Client: The target is a DUF3795 domain-containing protein.

Target sequence: MGLEELKELKELTAPCGLDCFNCPFYLANDNEELRKQIQAGALSGGYTLSEGEAVCKGCRRENGLIPIRRTHELGLCKVYKCISLKDIESCADCSDFPCDNLHPWADLASVVPHNTKVYNLALIRKMGLEKWAQEKAKSVRETYFNHKFDI

Starting nanobody: EVQLQASGGGLVQAGGSLRLSCAASGSGFLVFYMAWYRQSPGKERELVAKSDLVSTYYADSVKGRFTISNDAAKNTVDLQMNSLKPEDTAVYYCNANIFTPPSSDDGGLDVWGQGTQVTVSS

Backbone model:
Amino acid sequence: MGLEELKELKELTAPCGLDCFNCPFYLANDNEELRKQIQAGALSGGYTLSEGEAVCKGCRRENGLIPIRRTHELGLCKVYKCISLKDIESCADCSDFPCDNLHPWADLASVVPHNTKVYNLALIRKMGLEKWAQEKAKSVRETYFNHKFDI
Amino acid sequence: EVQLQASGGGLVQAGGSLRLSCAASGSGFLVFYMAWYRQSPGKERELVAKSDLVSTYYADSVKGRFTISNDAAKNTVDLQMNSLKPEDTAVYYCNANIFTPPSSDDGGLDVWGQGTQVTVSS
Repeated sequence: MGLEELKELKELTAPCGLDCFNCPFYLANDNEELRKQIQAGALSGGYTLSEGEAVCKGCRRENGLIPIRRTHELGLCKVYKCISLKDIESCADCSDFPCDNLHPWADLASVVPHNTKVYNLALIRKMGLEKWAQEKAKSVRETYFNHKFDI
Repeated sequence: EVQLQASGGGLVQAGGSLRLSCAASGSGFLVFYMAWYRQSPGKERELVAKSDLVSTYYADSVKGRFTISNDAAKNTVDLQMNSLKPEDTAVYYCNANIFTPPSSDDGGLDVWGQGTQVTVSS
């Protein structure tokens, strides 16, 4: 993986361990049809999203206030605020890892990849960011998506 | 409040087809994904098919026979079930993962429809 690809990967891996590079809202930056589908679904659900609100650049580039948080006035992401106050780049670098900000109870559904946070961070600590992204990130998301896990 | 309305179940002969439909209705929500689950008597509920805006999933038992399709503009998901077998007999449940402010920091909320019976006779 080249230096520019690794830099991009770092920007698109959330401090909390989410793989933004696989997120529909991130992918919509380069996929107009996907962006339009997001806007249409929001409108059907009672929201009007501008073009800028229907995409996401990842929390690092959005400074912890991604469009869904801005649109719904949810405030700054607690994890992003925490890593900024500690002057660290990721929860994978935190001496207090894992902590209650990463508690899986915050995920409301077993099929949403939010519950992948701690496992992704542990994998990143063990094998490194690049190897995790190449070998694990997609399969971890697919396991959550499919409700299928064989050990 | 967000509700899921499922329709299209019924009785069919083996080899036949059915189409299930599910629509999310309400105000103040955004759908992250929609899915179909099923549950046969004495068994755990299982994921049959799931669709978000970028990917689809099918259980191995239905691949090639079932097709999930999503209409984001209507917040609907359909399941076309072809080449039905007696083992497809189950109650089918629609599921959506949604965001309804001010529900949580980053979490989605699972909403479930009422089940619809699919019965495949031999």

Consultant: All structures and binding outcomes here are computational predictions, and none has been measured.

Client: With each chain numbered sequentially, the first trial is F99Y in the binder's CDR3. Phe99 rests against target Ile68, His72 and Leu74. What does adding a hydroxyl do?

Consultant: The variant is predicted to bind more weakly, so the starting design remains the current lead. No reliable complex emerges, but a hydroxyl may be unwelcome on this largely nonpolar patch.

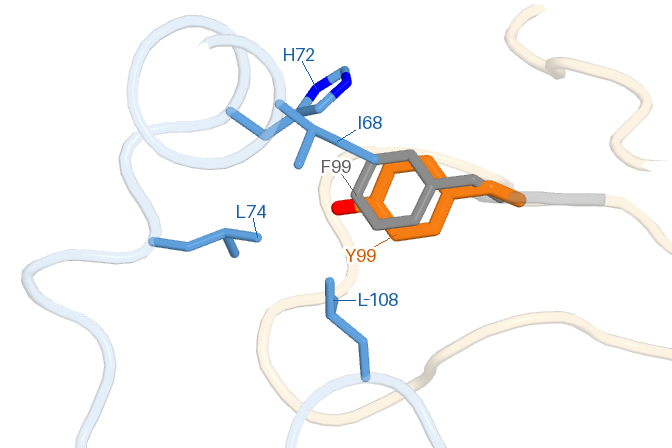
F99Y beside target Ile68, His72, Leu74 and Leu108, with the old side chain gray, the new one orange and target residues blue. Each close-up shows one of several predicted models, with close polar atoms joined by dashes; the text follows the consensus of the predictions, so the two can differ.

Client: What about L53F with S104K? Leu53 in CDR2 contacts target Leu34, Gln37 and Ile38, while Ser104 in CDR3 grazes target Leu74 and Leu108.

Consultant: Predicted binding is greatly reduced, and neither is kept. The binder's placement becomes uncertain. The ring might crowd the target helix, but its effect cannot be separated from the new charge.

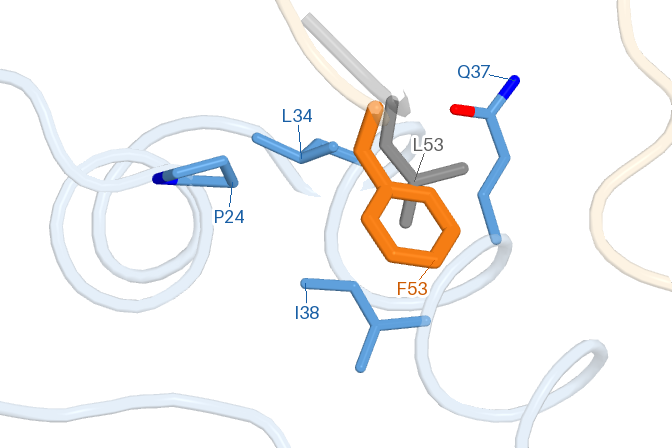
L53F with target Pro24, Leu34, Gln37 and Ile38.

Client: In CDR1, Ser27 brushes target Gly45, and Phe29 lies against that glycine, sharing a backbone hydrogen bond. How do S27E and F29L fare?

Consultant: They underperform badly in silico and are dropped. There is no dependable structure to explain why. Leucine has the same backbone groups, but the ring may help hold the loop in position.

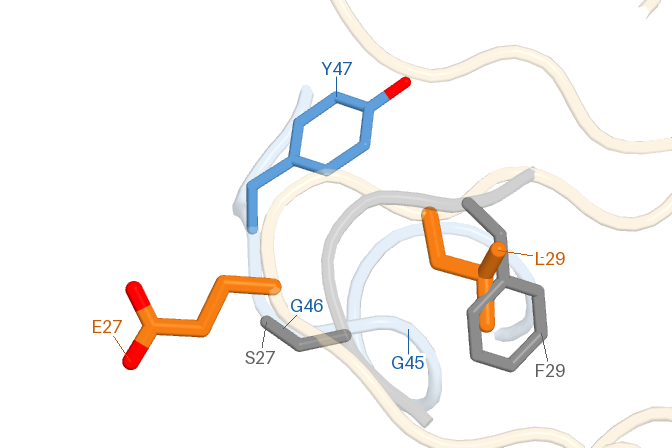
F29L and S27E near target Gly45, Gly46 and Tyr47.

Client: And L30F alone? Leu30, also in CDR1, touches target Ala42.

Consultant: This design is predicted to bind more tightly and becomes the current lead. Phe30 keeps that contact and reaches target Phe25, Ile38, Gly41 and Tyr47, probably filling a hydrophobic hollow that leucine leaves partly empty. Elsewhere, binder Tyr57 gains a hydrogen bond to the backbone of target Asn146, while binder Leu53 loses contact with target Gln37 and binder Ala72 loses its backbone bond to target Gly41.

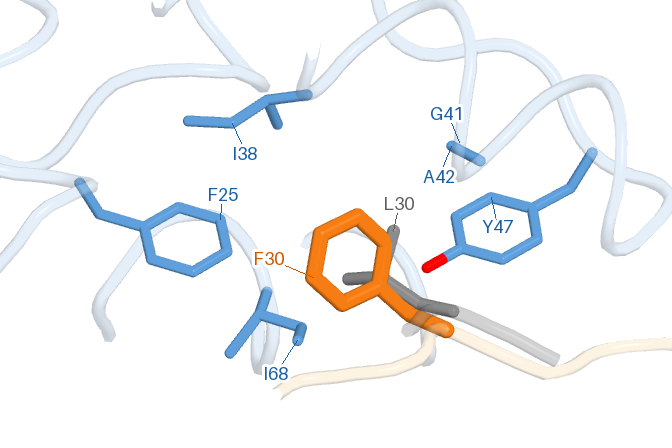
L30F among target Phe25, Ile38, Gly41, Ala42 and Tyr47.

Client: Next come L53W and L109I. Binder Leu53 now meets target Pro24, Leu34 and Ile38, and Leu109 in CDR3 has no stable target partner.

Consultant: That is a large predicted loss, so both leucines stay. The complex cannot be modelled with confidence. Tryptophan's bulk is the likelier cause, since position 53 lies directly against the target.

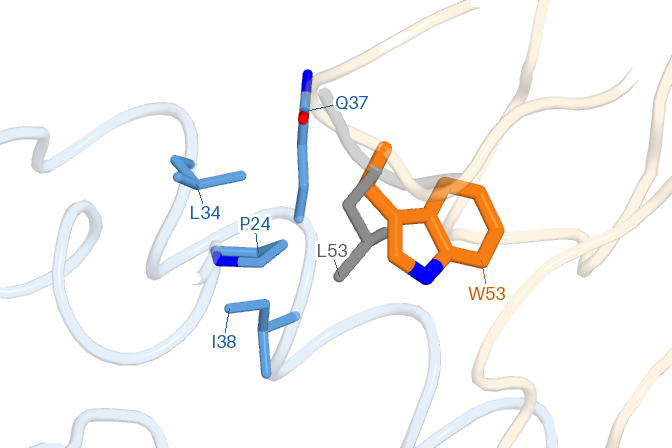
L53W beside target Pro24, Leu34, Gln37 and Ile38.

Client: What of D52T, V54E and L109F? In CDR2, Asp52 leans on target Phe145, and Val54 on target Pro24 and Leu34. Binder Leu109 makes no lasting contact.

Consultant: Predicted binding is improved, and all three join the current lead. Glu54 stays against target Pro24 and forms a salt bridge with target Arg141. Thr52 only skims target Phe145, and Phe109 has no consistent partner. Binder Leu53 gains target Phe25, though some contacts go, including binder Tyr57's recent hydrogen bond. The charge pairing plausibly drives the gain, but no substitution is isolated.

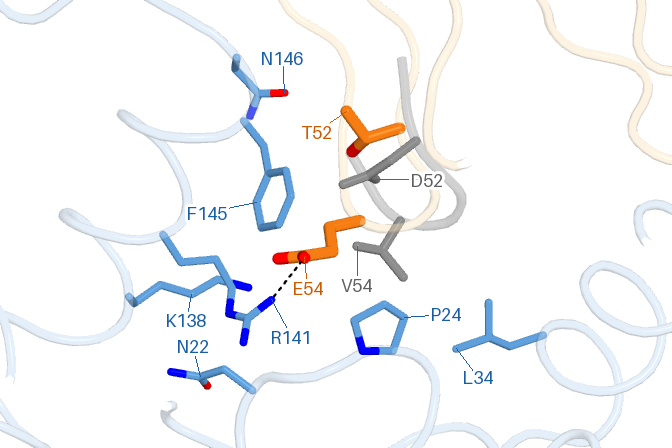
V54E and D52T with target Pro24, Leu34, Arg141 and Phe145.

Client: How does L53W do with N97L? Binder Leu53 sits among target Pro24, Phe25, Leu34, Gln37 and Ile38, and Asn97 in CDR3 just reaches target Val111.

Consultant: The pair is expected to hurt considerably and is set aside. No trustworthy arrangement is found. Crowding at position 53 could explain it, though losing the polar asparagine may also matter.

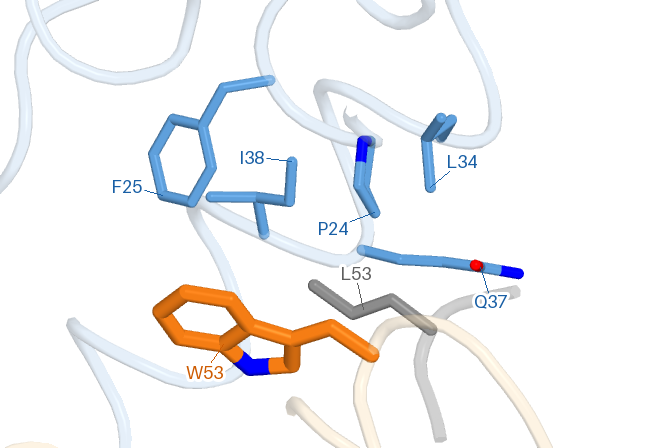
L53W among target Pro24, Phe25, Leu34, Gln37 and Ile38.

Client: Consider T52V, E54A and P102L. Binder Thr52 lightly touches target Phe145, binder Glu54 meets target Pro24 and pairs with Arg141, and Pro102 in CDR3 has no regular contact.

Consultant: Predicted binding falls sharply, leaving the current lead in place. The new contacts are uncertain, but alanine cannot form a salt bridge. That fits a useful role for Glu54, although the other substitutions may contribute.

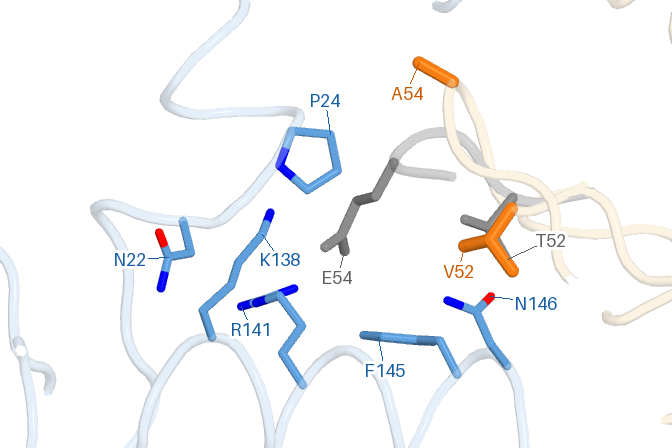
E54A and T52V, overlaid on the earlier design's pose, near target Pro24, Arg141 and Phe145.

Client: What happens with L53W and T100P? Binder Leu53 occupies the patch around target Phe25 and Leu34, while Thr100 in CDR3 has no persistent partner.

Consultant: The variant is predicted to bind far more weakly and is discarded. It finds no convincing position on the target. Tryptophan is again a suspect, and proline's own effect is unresolved.

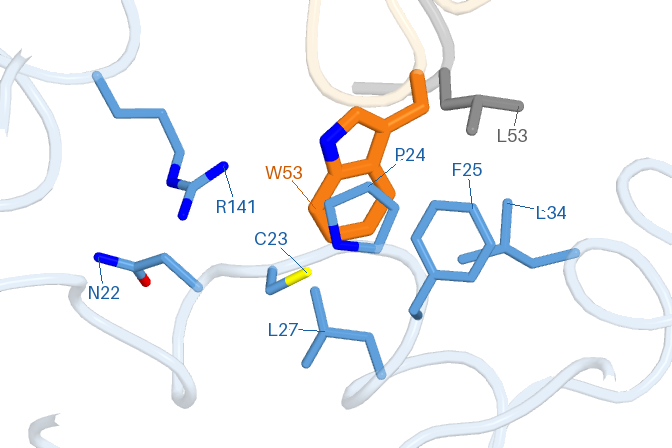
L53W, superimposed on the earlier design's pose, with target Pro24, Phe25, Leu27 and Leu34.

Client: And N97L with T100P? Binder Asn97 has only its glancing contact with target Val111, and binder Thr100 has nothing steady.

Consultant: Together they give a large predicted loss and are not adopted. No reliable complex results, and such sparse original contacts do not explain it. A change in CDR3's shape is one possibility.

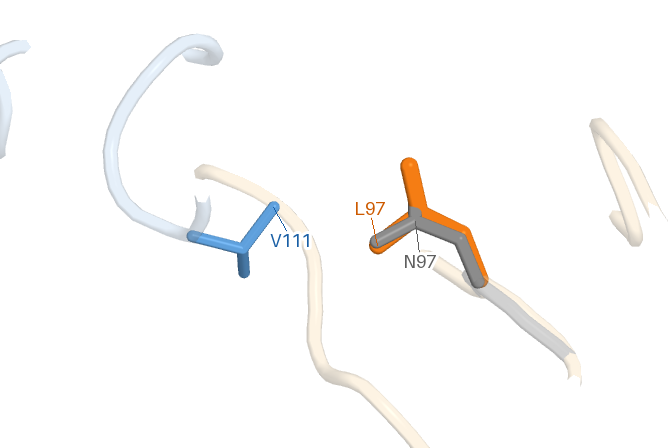
N97L, placed on the earlier design's pose, beside target Val111.

Client: Another trial combines L53W, N97L and S104P. Binder Leu53 nestles against target Leu34 and its neighbors, while binder Asn97 and Ser104 graze target Val111 and Leu74, respectively.

Consultant: This combination underperforms severely in silico, so the current lead stands. Its binding geometry is unclear. Both L53W and N97L appear in earlier losses, so this says little about S104P.

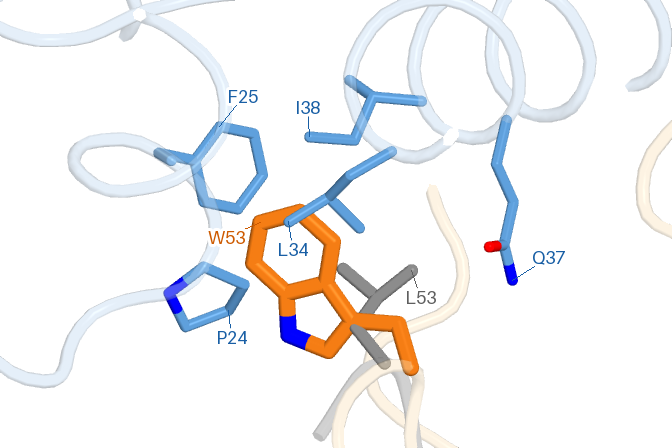
L53W, overlaid on the earlier design's pose, among target Pro24, Phe25, Leu34 and Ile38.

Client: How about T52Q, Y57R and S104G? Tyr57 in CDR2 lies against target Asn146. Binder Thr52 brushes target Phe145, as binder Ser104 does target Leu74.

Consultant: They are expected to hurt substantially, and none is retained. Without a credible complex, the cause is speculative: arginine replaces an aromatic surface with a charge, glutamine needs more room, and glycine may loosen CDR3.

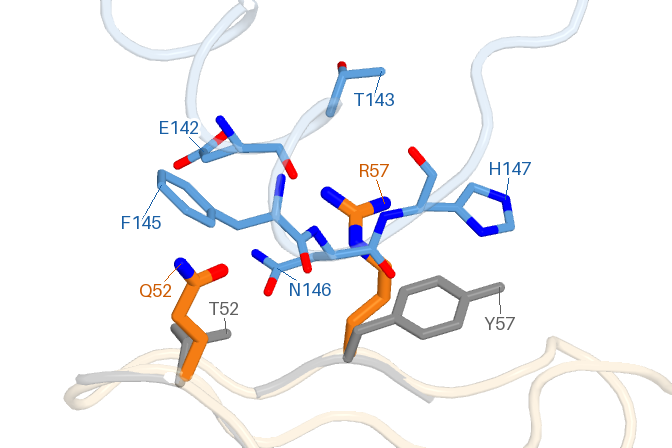
Y57R and T52Q, set on the earlier design's pose, near target Glu142, Phe145 and Asn146.

Client: What follows from F29L, Y57D and S104F? Binder Phe29 contacts target Gly45 and hydrogen-bonds to it through the backbone. Binder Tyr57 meets target Asn146, and binder Ser104 skims target Leu74.

Consultant: Much weaker binding is predicted, and the current lead is unchanged. The variant cannot be placed reliably. Replacing Phe29 or Tyr57 again accompanies a loss, hinting that their rings matter, though neither is tested alone.

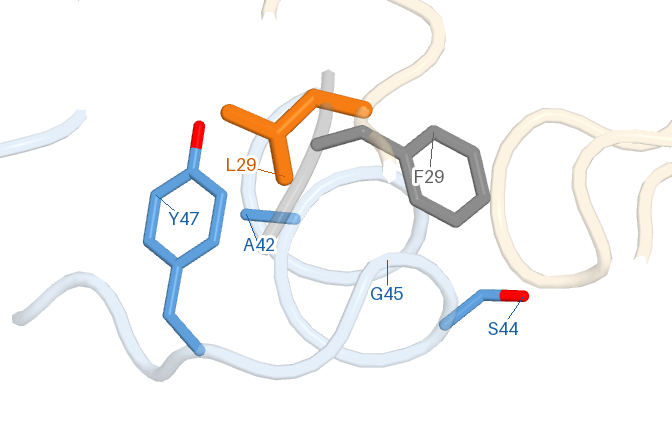
F29L, superimposed on the earlier design's pose, with target Ala42, Ser44, Gly45 and Tyr47.

Client: What does L53W do by itself? Binder Leu53 still touches target Pro24, Phe25, Leu34, Gln37 and Ile38.

Consultant: Predicted binding is greatly reduced, so leucine stays. Again no dependable complex forms, and this time tryptophan alone is responsible. The site probably lacks room for its rigid double ring, however hydrophobic. That could account for the earlier losses involving L53W without implicating its companions.

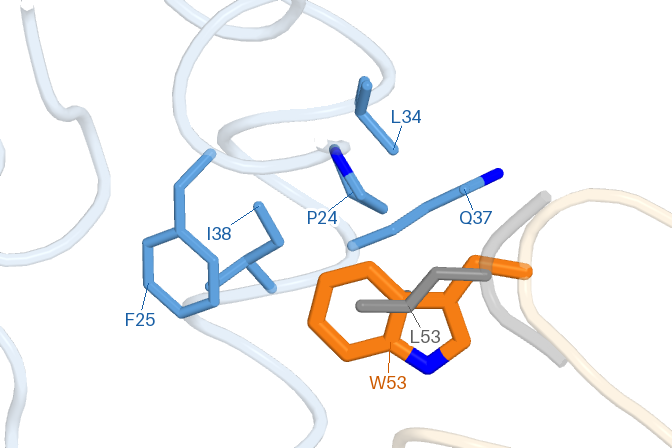
L53W with target Pro24, Phe25, Leu34, Gln37 and Ile38.

Client: And T100P with S104P? Binder Thr100 has no stable contact, and binder Ser104 only grazes target Leu74.

Consultant: The pair outperforms the current lead in silico and is carried forward. Pro100 brushes target His72, while Pro104 has no lasting partner. Binder Phe109 gains contact with target Ser110, and binder Pro101 loses target His72. Prolines restrict the backbone, so they may favor a loop shape suited to binding. This also casts suspicion on N97L in its earlier pairing with T100P.

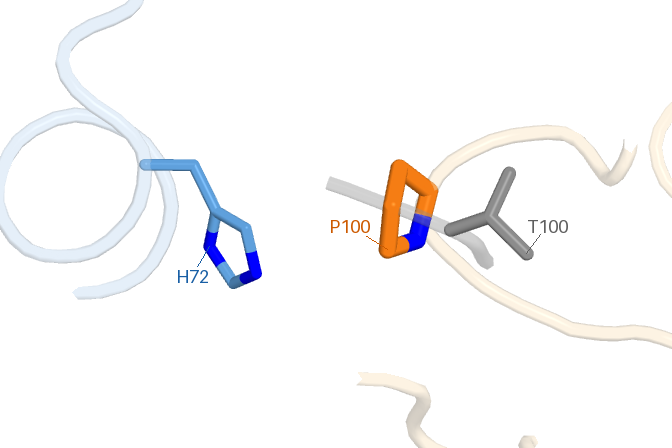
T100P beside target His72.

Client: Next are Y33S, Y57P and F99L. Tyr33 in CDR1 rests on target Phe145, binder Tyr57 on target Phe145 and Asn146, and binder Phe99 on target Ile68, His72 and Leu108.

Consultant: The predicted loss is large, and all three rings stay. Ser33 makes no consistent contact, Pro57 keeps only target Asn146, and Leu99 holds target Ile68 and Leu108 but loses His72. Binder Glu54 gains packing against target Arg141, while binder Asn75 loses its hydrogen bond to target Gly41. Stripping aromatic cover from target Phe145 and His72 is a likely cause, though the blame cannot be divided.

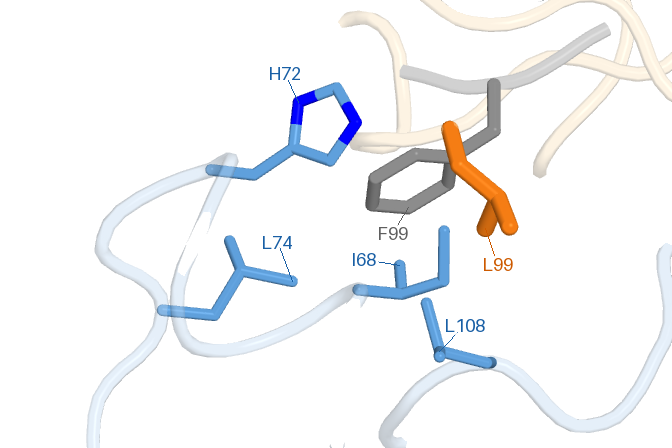
F99L near target Ile68, His72, Leu74 and Leu108.

Client: What about T52N, L53F and F99Y? Binder Thr52 now lies against target Phe145, binder Leu53 against target Pro24, Phe25, Leu34, Gln37 and Ile38, and binder Phe99 against target Ile68, His72 and Leu108.

Consultant: This variant is predicted to bind more weakly and is not kept. Asn52 retains target Phe145, Phe53 loses target Phe25, and Tyr99 adds target Leu74. Binder Ser55 also reaches target Phe145, so contacts alone do not explain the result. Both L53F and F99Y feature in earlier losses, suggesting that shape and polarity matter more here than extra contact.

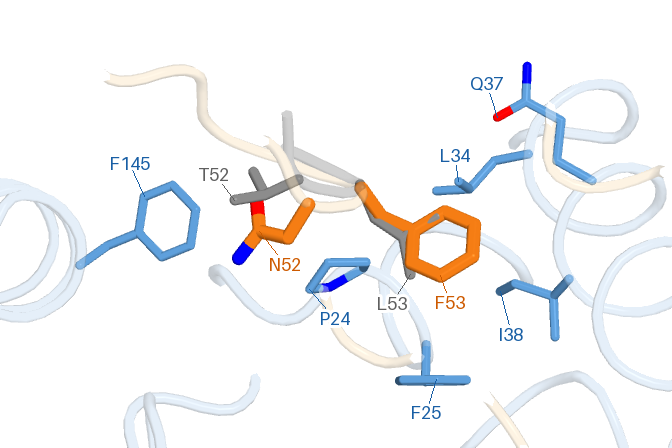
L53F and T52N with target Pro24, Phe25, Leu34, Ile38 and Phe145.

Client: Which design is best overall?

Consultant: The one carrying L30F, D52T, V54E, T100P, S104P and L109F. It is predicted to bind far more tightly than the starting nanobody, with a confidently modelled interface.

Final sequence: EVQLQASGGGLVQAGGSLRLSCAASGSGFFVFYMAWYRQSPGKERELVAKSTLESTYYADSVKGRFTISNDAAKNTVDLQMNSLKPEDTAVYYCNANIFPPPSPDDGGFDVWGQGTQVTVSS

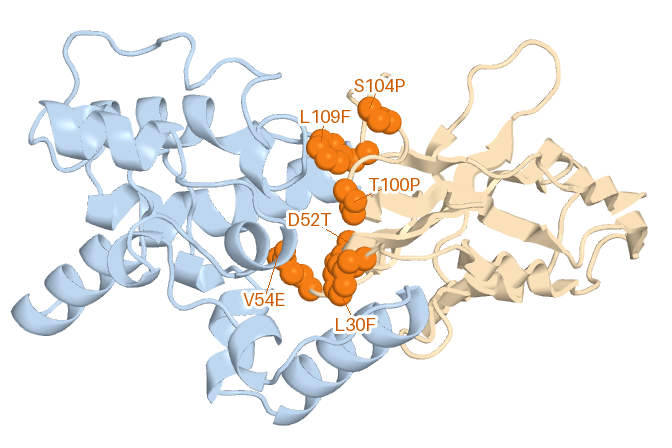
The whole final complex, with the target pale blue, the binder pale orange and side chains that differ from the start as orange spheres.

Client: What does this target want from a binder?

Consultant: The predictions favor hydrophobic side chains sized to each site. The clearest cases are phenylalanine at binder position 30, among target Phe25, Ile38 and Tyr47; leucine at 53, against target Pro24 and Leu34; and phenylalanine at 99, against target Ile68, His72 and Leu108.

Combined substitutions give less direct support for aromatic rings at binder positions 33 and 57 around target Phe145, glutamate at 54 opposite target Arg141, and prolines at 100 and 104. The modelled interface also uses backbone hydrogen bonds from binder Gly28 and Phe29 to target Gly45, and hydrogen bonds from framework Ala73 and Asn75 to the target helix bearing Gly41 and Ser44.

The predictions argue against tryptophan, and probably phenylalanine, at binder position 53, and against tyrosine at 99. More tentatively, they disfavor leucine at 97, removing the charge at 54, and giving up the rings at 29, 33 and 57.